# Questions for a Two-Helix Binder on S-Adenosylmethionine Decarboxylase

## The target and its site

What is the target? It is S-adenosylmethionine decarboxylase from Micromonosporaceae, an enzyme of polyamine synthesis, and the chain shown may be only one domain of it.

Target sequence: MTTTTQHPGPGAEPDGRGVDGFGMELLLDLSGCNPDVITSAALLKAWTVTLADAIGMTRWGEPTIAHFGEGDLYGWTVIQLITTSNINVHAVEATGDAYINVFSCRGFDPDAATALSVEFFGATAHHARVIQRRSPGKES

Where does the binder sit? It lies mostly on target helices. Some of the surface there is nonpolar, with A42, L43, A46, A54, A112, L116 and F120. Around and between these lie acidic residues: D36, D53, D109, D111 and E119. A good partner therefore has to satisfy both greasy patches and negative charge.

The binder is a 91-residue minibinder with two helices joined by a long loop, and both helices face the target.

Starting design: QRRLRRRIEFYLRFLPSLYKVFVDFFREVRRRNNDPDDDDPFPPPVDPDDPDPPPPPDDVRRLPRVFGEIIQRFVRRIARLYRKSRRDRRQ

Predicted complex (target, then binder):
């Protein structure tokens, strides 16, 4: 049965910073990152604290921090819970890339989060995508 | 103009938060160095089939310099945005 009503999702909250549905997610890929940052668990933790504060989010506990991977996958992963979901990064030491997620059921400024992260990591290039998150068939 | 001003104000509010993060981190590193039995709360995973991987590099002597470089990048970005804002007002 395909009679589930589609929400007018993208048009209902058009600025991309408001929440239409459950939440929103910033997907941010960085390249040319400063090796002194991405090889430091301490600075990566500092980034999660700083970003959470800058986008108005409250951290939930201390982050999970792990250093692992084989070959070109080796690097730090940091997972920081926030009261409205999470902030994550995996940095790849061999290539100088970093892969970031910011997921929240409360709206935030994704351009601010992007700009902060680019400057913190010293990245020379980036891709940013913003996705609204909604379970199928929940609204209406 | 308003978007540019908002970006400048965002970065200016951000600098005290960065400083606090640095100070708190420096205190934690000093605490760990003064307590030889203190373990890292997030130890690296142990793989019994792999020789011990090198420990995470956490060279505390480097961190003030690297953190200073991060702050300088933000300060330089604020200065560029401010100069752009001045040029736009004069035109």
């Amino acid at each position: 049965m395909t009679t589930t009503t589609q929400h007018p999702g993208p048009g209902a909250e058009p600025d991309g910073r408001g929440v239409d549905g459950f939440g929103m997610e910033l997907l941010l890929d960085l390249s040319g990152c400063n090796p002194d940052v991405i090889t430091s668990a301490a600075l990566l933790k500092a980034w999660t604290v700083t970003l959470a504060d800058a986008i108005g989010m409250t951290r939930w506990g201390e982050p999970t921090i792990a250093h692992f991977g084989e070959g070109d996958l080796y690097g730090w992963t940091v997972i920081q819970l926030i009261t409205t979901s999470n902030i994550n990064v995996h940095a790849v030491e061999a290539t100088g890339d970093a892969y970031i997620n910011v997921f929240s059921c409360r709206g935030f400024d994704p351009d601010a989060a992007t700009a902060l992260s680019v400057e913190f990591f010293g990245a020379t290039a980036h891709h940013a995508r913003v996705i609204q998150r909604r379970s199928p068939g929940k609204e209406s | 103009q308003r978007r540019l001003r908002r970006r400048i104000e965002f970065y200016l509010r951000f600098l005290p938060s960065l400083y606090k993060v640095f100070v708190d981190f420096f205190r934690e590193v000093r605490r760990r160095n003064n307590d030889p039995d203190d373990d890292d709360p997030f130890p690296p995973p142990v793989d019994p089939d792999d020789p011990d991987p090198p420990p995470p590099p956490d060279d505390v002597r480097r961190l003030p310099r690297v953190f200073g470089e991060i702050i300088q990048r933000f300060v330089r970005r604020i200065a560029r945005l401010y100069r752009k804002s001045r040029r736009d007002r004069r035109q």

In the starting model, the binder's helix 1 lays F10, F14, L18, V21 and F25 along the target, while helix 2 brings L63, V66, F67, I70 and F74. Binder residues R73 and R77 pair with the target's E119. Structures and binding outcomes alike are computed here, not measured, and any of them may be mistaken.

## Charged rims and a greasy middle

What happens if K20, on helix 1, becomes an arginine, K20R? The mutant is predicted to bind about as well as the baseline, so K20 stays. In the baseline, K20 has no steady partner on the target; R20 forms a salt bridge with the target's D53, and the whole pose shifts a little. Both side chains are positive, which may be why so little changes overall.

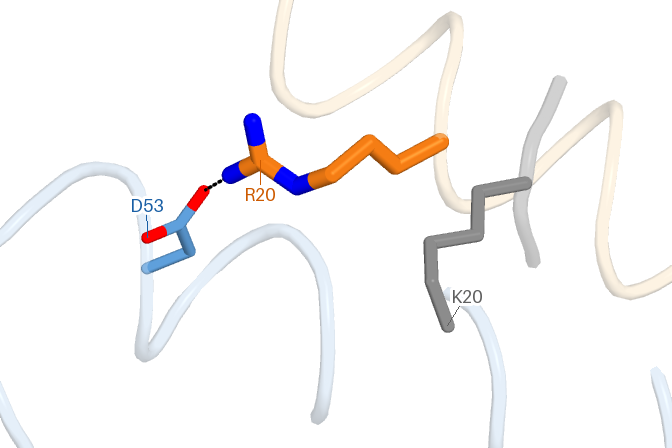
Close-up of K20R with the target's D53, the old side chain in gray, the new one in orange and the target in blue. The close-ups each come from a single predicted structure, whose polar contacts are dashed; the text counts only contacts that most of the models share.

Now take R73, on helix 2. Can a large aromatic replace it, as in R73Y? This mutant is expected to be a weaker binder, and the baseline keeps R73. That arginine makes a salt bridge with the target's E119 and also hydrogen-bonds to its backbone. The model gives no trustworthy placement for Y73, but tyrosine has no positive charge to offer E119, which probably accounts for the loss.

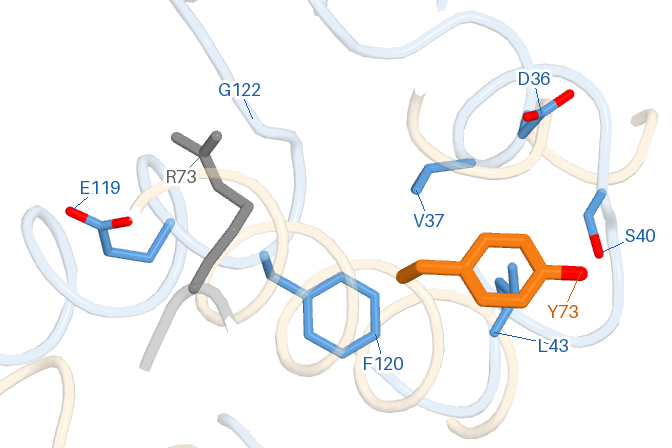
Close-up of R73Y, laid onto the earlier design's pose, with target residues including D36, L43, E119 and F120.

What if two charged residues of helix 2 turn nonpolar together, D58L + R65M? The double mutant is predicted to bind more weakly, and neither mutation is kept. The old contacts say little about why: D58 only grazes the target's S40 and A42, and R65 has no steady contact at all. The new side chains are not placed reliably, and the two effects cannot be separated.

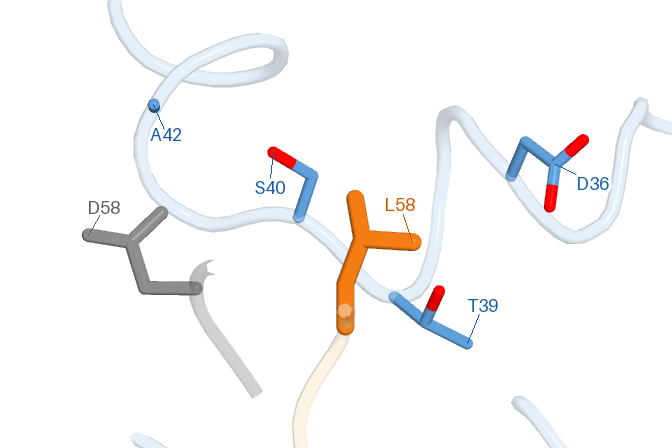
Close-up of D58L, laid onto the earlier design's pose, with the target's D36, T39, S40 and A42.

Suppose R73 changes again, this time with its neighbor: R73N + F74L. What then? Weaker binding is predicted once more, and the baseline is unchanged. R73 gives up its charge pairing with the target's E119, while F74 had been resting against L116, E119 and F120. Asparagine is neutral and leucine lacks an aromatic ring, so either loss could matter. The pair was changed together, and its modelled pose is too uncertain to divide the blame.

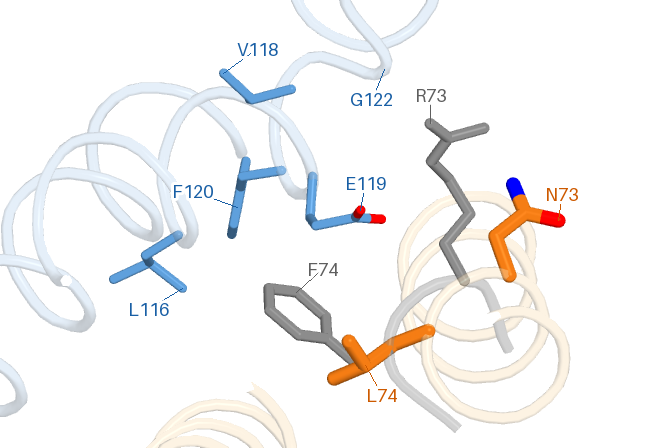
Close-up of R73N + F74L with target residues including L116, E119 and F120.

Can the middle of helix 1 accept an acid, as in F14D? The mutant is expected to be a weaker binder, so F14 remains. F14 sits against the target's T50, A54 and L116, a largely nonpolar spot. Aspartate is small and charged, and it likely cannot replace that greasy contact, though its own position is not modelled with confidence.

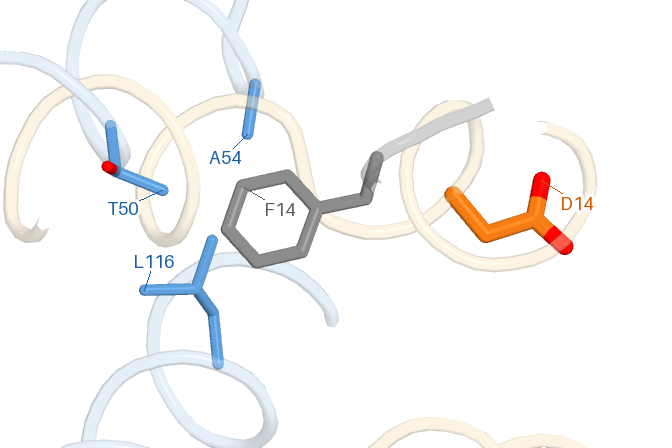
Close-up of F14D, laid onto the earlier design's pose, with the target's T50, A54 and L116.

## The connecting loop and the L43 side

Does the loop between the helices matter? Try P44D, an acid for a proline. This mutant is predicted to bind more tightly, and D44 enters the baseline. Yet neither P44 nor D44 has a steady contact with the target. The pose does shift, so the effect may be indirect, but the contacts do not explain it.

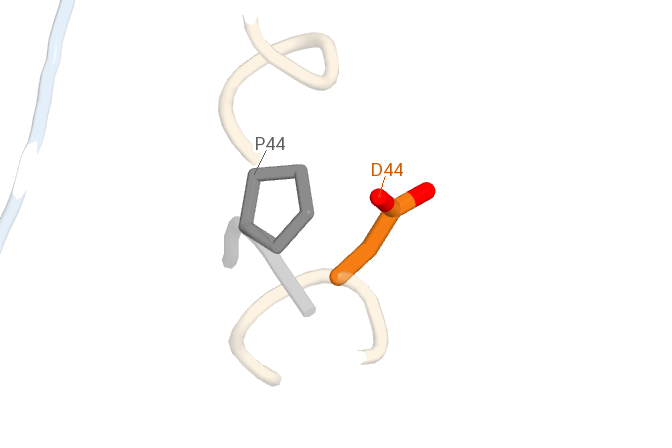
Close-up of P44D, with the old binder laid onto the new pose and no target residue near enough to be drawn.

Next, L63 on helix 2: what does a bigger, aromatic side chain do there, as in L63F? The mutant is predicted to bind far more tightly, and F63 joins the baseline. L63 touches only L43 of the target, whereas F63 reaches A42, L43 and A46. The larger nonpolar side chain probably covers more of this greasy patch.

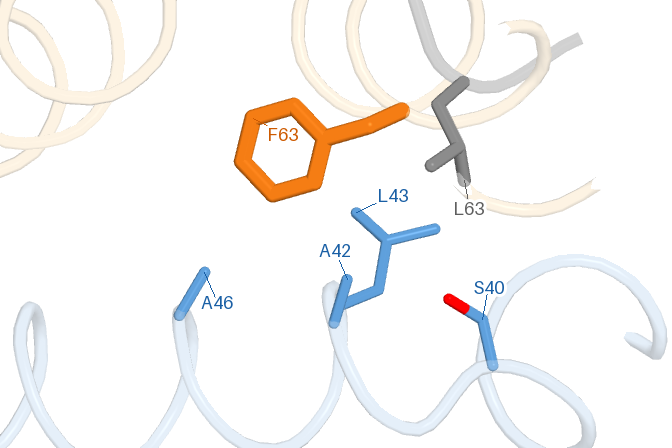
Close-up of L63F with the target's S40, A42, L43 and A46.

Back to position 20 on helix 1, now in a changed baseline. What if the lysine loses its charge, K20I? This mutant is expected to be a much weaker binder, and K20 stays. In the current baseline K20 forms a salt bridge with the target's D53; I20 has no steady contact. Isoleucine cannot answer a negative charge, which fits the result, just as the positive R20 fits its near-neutral one.

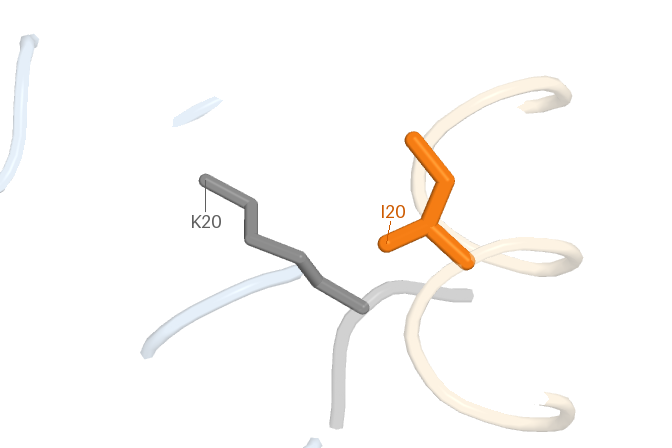
Close-up of K20I, with the old binder laid onto the new pose and no target residue near enough to be drawn.

Could helix 2 carry more aromatic bulk, with R62Y + F67W? The double mutant is predicted to bind far more weakly, and both original residues remain. R62 hydrogen-bonds to the target's T39 and to the backbone of D36, and F67 nestles among L43, A46 and F120. Y62 loses a positive charge beside D36, and W67 may be too large for its place. Neither new residue is confidently placed, and the trial cannot say which mutation does the harm.

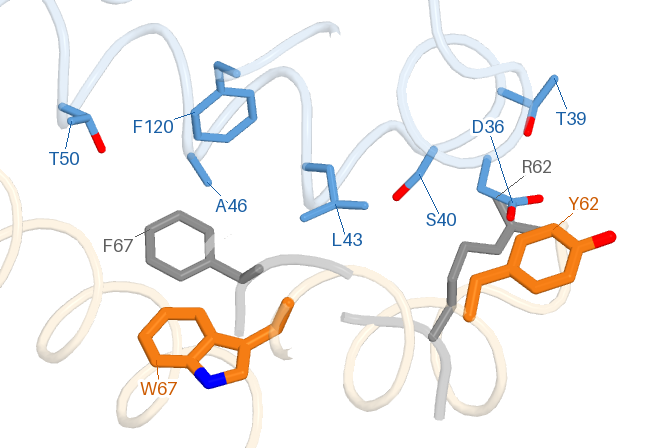
Close-up of R62Y + F67W with target residues including D36, T39, L43, A46 and F120.

V66T, also on helix 2, is a subtler question: similar size, but more polar. Does that pass? No: the mutant is expected to be a much weaker binder, and V66 stays. The valine lies against the target's D36 and L43. Threonine's hydroxyl group probably suits the contact with L43 less well, although no reliable pose shows where T66 goes.

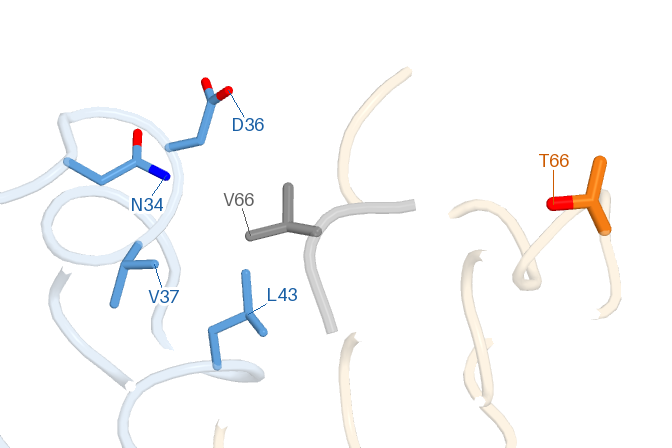
Close-up of V66T, laid onto the earlier design's pose, with the target's N34, D36, V37 and L43.

## Helix 1 and the loop

What if helix 1 trades an aromatic for a positive charge at one place and a small polar residue for a greasy one at another, F10K + S17I? This double mutant is predicted to bind more tightly, and both mutations are carried forward. F10 had packed on the target's D111, A112 and A115; K10 keeps A112 and gains a salt bridge with D109. S17 gives up its hydrogen bond to D53, while I17 packs on T50, D53 and A54. Elsewhere, R13 loses its salt bridge with D109 and D59 gains a hydrogen bond to the backbone of A42. A positive charge near D109 plausibly helps, but the pair shares the credit.

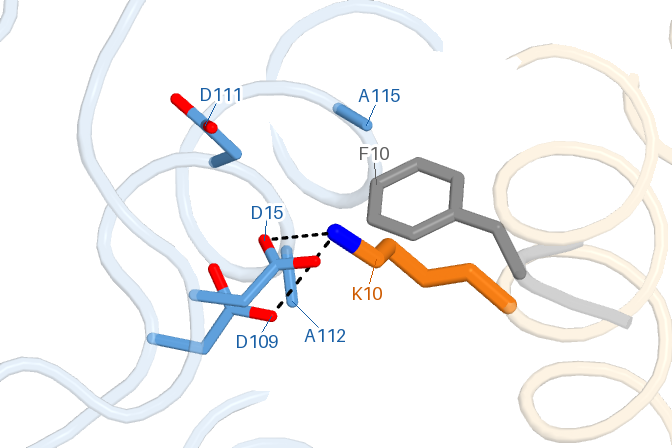
Close-up of F10K with the target's D15, D109, D111, A112 and A115.

Return to the loop: can V46 become polar, V46N? The mutant is predicted to bind far more weakly, so V46 is retained. Neither version of residue 46 has a steady contact with the target, though the pose shifts. The contacts give no direct reason, and an effect on the binder's own shape is only a possibility.

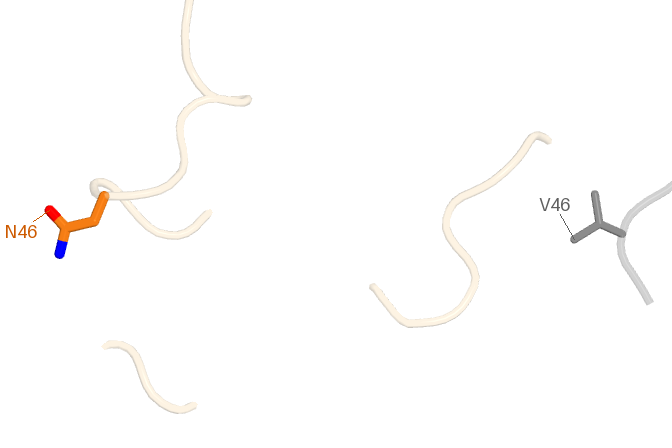
Close-up of V46N, with the old binder laid onto the new pose and no target residue near enough to be drawn.

Might a second loop mutation compensate, V46N + D52V? It does not: this mutant, too, is expected to be a far weaker binder, and the baseline stands. Neither loop residue steadily touches the target, before or after. On helix 2, though, D59 loses its packing on the target's S40 and R65 its salt bridge with D36. V46N alone already predicts a large loss, so D52V, untested by itself, earns no clear verdict.

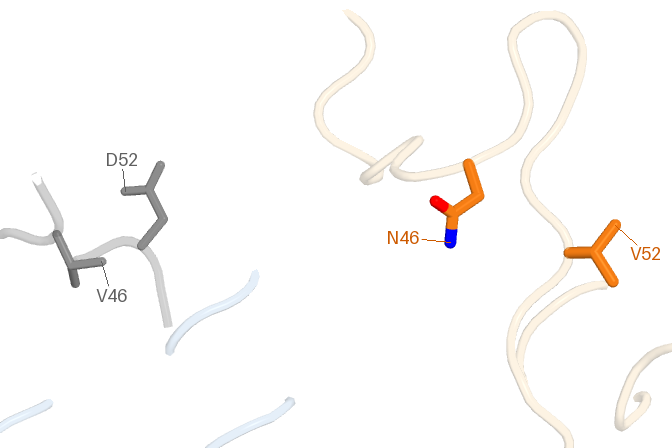
Close-up of V46N + D52V, with the old binder laid onto the new pose and no target residue near enough to be drawn.

How does the interface take one polar and one charged change, I17T on helix 1 with I70K on helix 2? The double mutant is predicted to bind much more weakly, and both isoleucines stay. I17 packs on the target's T50, D53 and A54, and I70 on F120. Putting a charge against F120 is a plausible source of trouble, but the mutations came together and the new pose is unreliable.

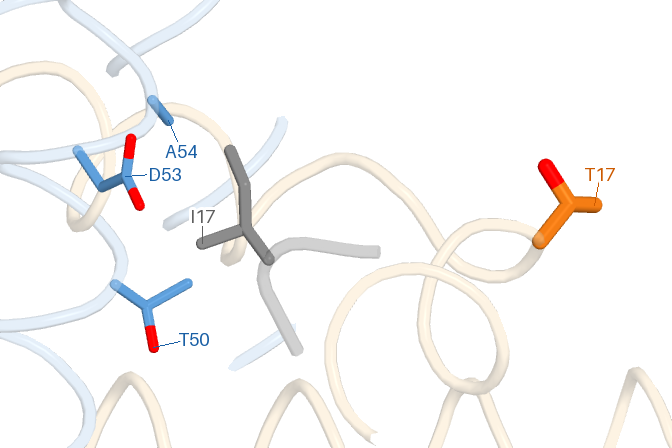
Close-up of I17T, laid onto the earlier design's pose, with the target's T50, D53 and A54.

## The faces of both helices

If threonine at 66 raises one question, a larger nonpolar residue raises another: what does V66I do? It is predicted to bind about as well as the baseline, which keeps V66. I66 holds the same neighbors, the target's D36 and L43. F74 gains packing on F120, while D59 loses its contacts with S40 and A42. Staying nonpolar seems to be what lets this position tolerate the extra size.

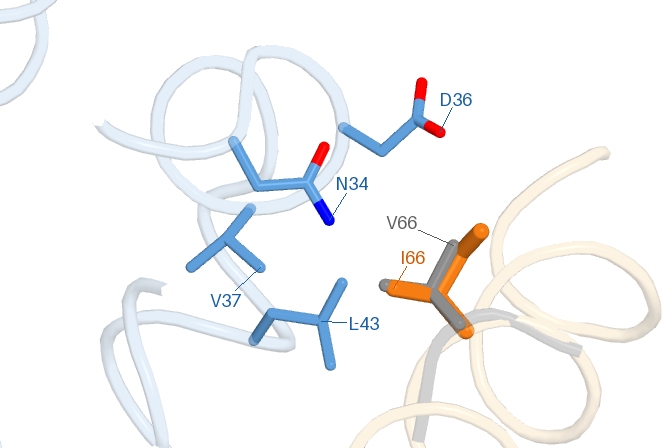
Close-up of V66I with the target's N34, D36, V37 and L43.

What if V66T returns in this newer baseline, joined by a change near the start of helix 1, R3Y + V66T? The mutant is expected to be a far weaker binder, and neither mutation is kept. R3 has no steady target contact here, while V66 still packs on D36 and L43. V66T alone gave a similarly large loss in an earlier baseline, so it is the likelier cause; R3Y is not tested alone.

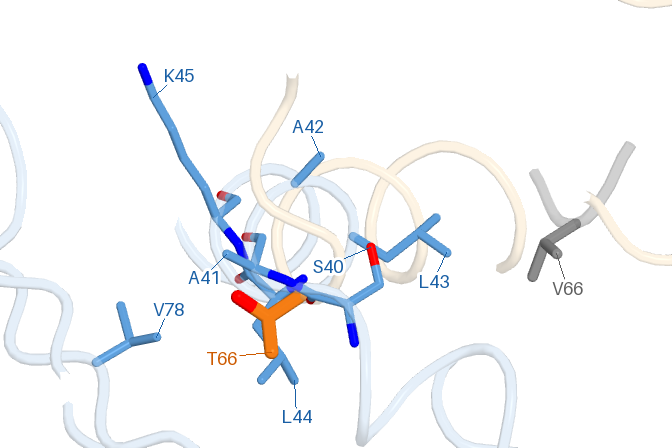
Close-up of V66T, laid onto the earlier design's pose, with target residues including S40, A42, L43 and K45.

And can position 17 on helix 1 hold a positive charge, I17K? The prediction is roughly level with the baseline, so I17 remains. K17 keeps packing on the target's D53 and A54 but gives up T50. Lysine's long chain can still pack, and its charge is compatible with nearby D53, which may balance what is lost.

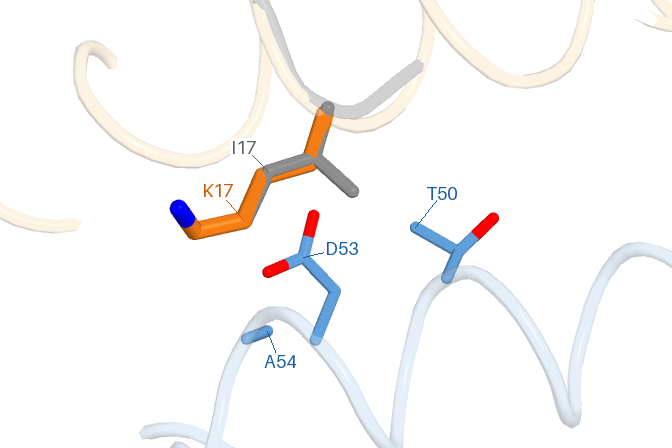
Close-up of I17K with the target's T50, D53 and A54.

Does the same swap to lysine work on helix 2, F74K? Here the mutant is predicted to bind far more weakly, and F74 stays. The phenylalanine packs on the target's L116 and E119. A positive charge might seem welcome beside E119, but it probably does not repay the lost aromatic, nonpolar surface; K74 itself has no dependable modelled position.

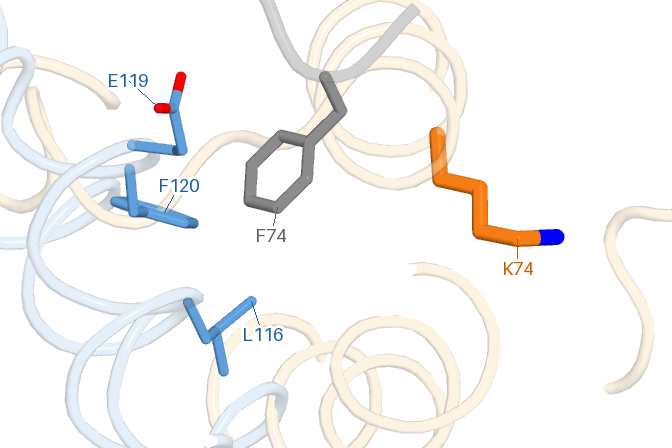
Close-up of F74K, laid onto the earlier design's pose, with the target's L116, E119 and F120.

Last, what follows from making helix 1 more polar and swapping one positive residue for another on helix 2, L18Q + R77K? The mutant is expected to be a much weaker binder, and the baseline holds. L18 packs on the target's T50 and F120; R77 packs on E119 and forms a salt bridge with it. Lysine preserves the charge, so the polar Q18 is the more obvious suspect, but nothing here isolates it.

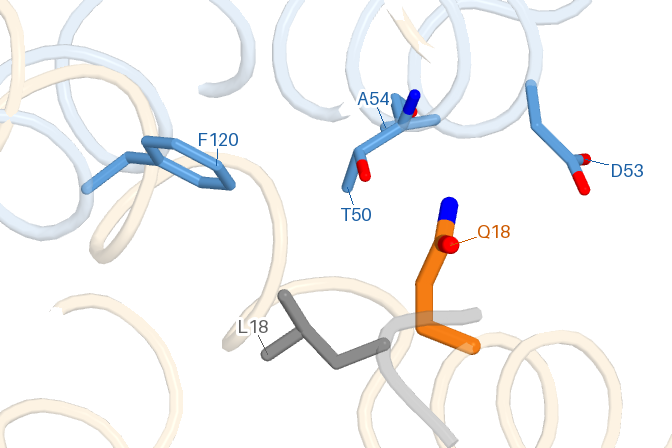
Close-up of L18Q, laid onto the earlier design's pose, with the target's T50, D53, A54 and F120.

## What this target wants from a binder

Which design stands at the end? It is the start plus P44D, L63F, F10K and S17I, predicted to bind far more tightly than the start, with a confidently modelled interface.

Final design: QRRLRRRIEKYLRFLPILYKVFVDFFREVRRRNNDPDDDDPFPDPVDPDDPDPPPPPDDVRRFPRVFGEIIQRFVRRIARLYRKSRRDRRQ

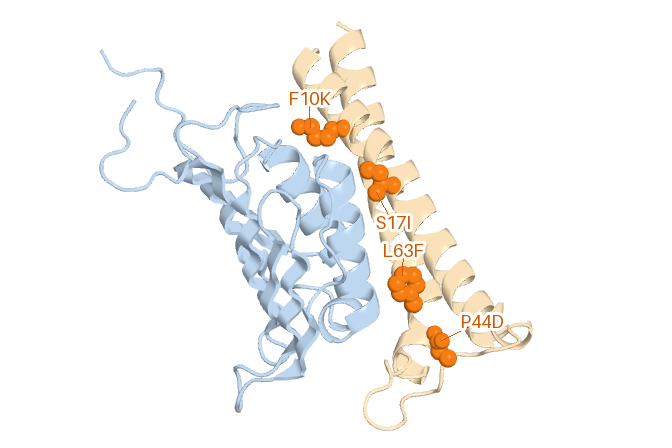
The whole final complex, with the target in pale blue, the binder in pale orange and the side chains that differ from the start as orange spheres.

So what do the predictions favor? On helix 2, a nonpolar ridge: phenylalanine at 63 for the target's A42, L43 and A46, and valine or isoleucine, not threonine, at 66. F74 belongs to the same ridge, facing L116 and E119, and lysine is a poor substitute. F67 and I70 also look worth keeping near F120, though each was changed only alongside another residue.

On helix 1, F14 should stay nonpolar against A54 and L116; aspartate is disfavored. L18 probably should too, with the doubt that its only test was shared. Position 17 is more forgiving, since isoleucine and lysine score alike in the model.

Where does charge belong? Positive side chains suit the acidic rim: K20, or arginine in its place, near D53, and R73 at E119. K10 at D109 and R77 at E119 fit the same pattern, though neither was tested alone. E69 still sits near D36, like charge beside like, an untested spot that a designer might examine.

And the loop? D44 and V46 are favored although neither touches the target, so silence in the contacts is no license to mutate freely. Above all, the predictions advise against putting polar or acidic groups into the greasy patches, or removing positive charge from the acidic rim.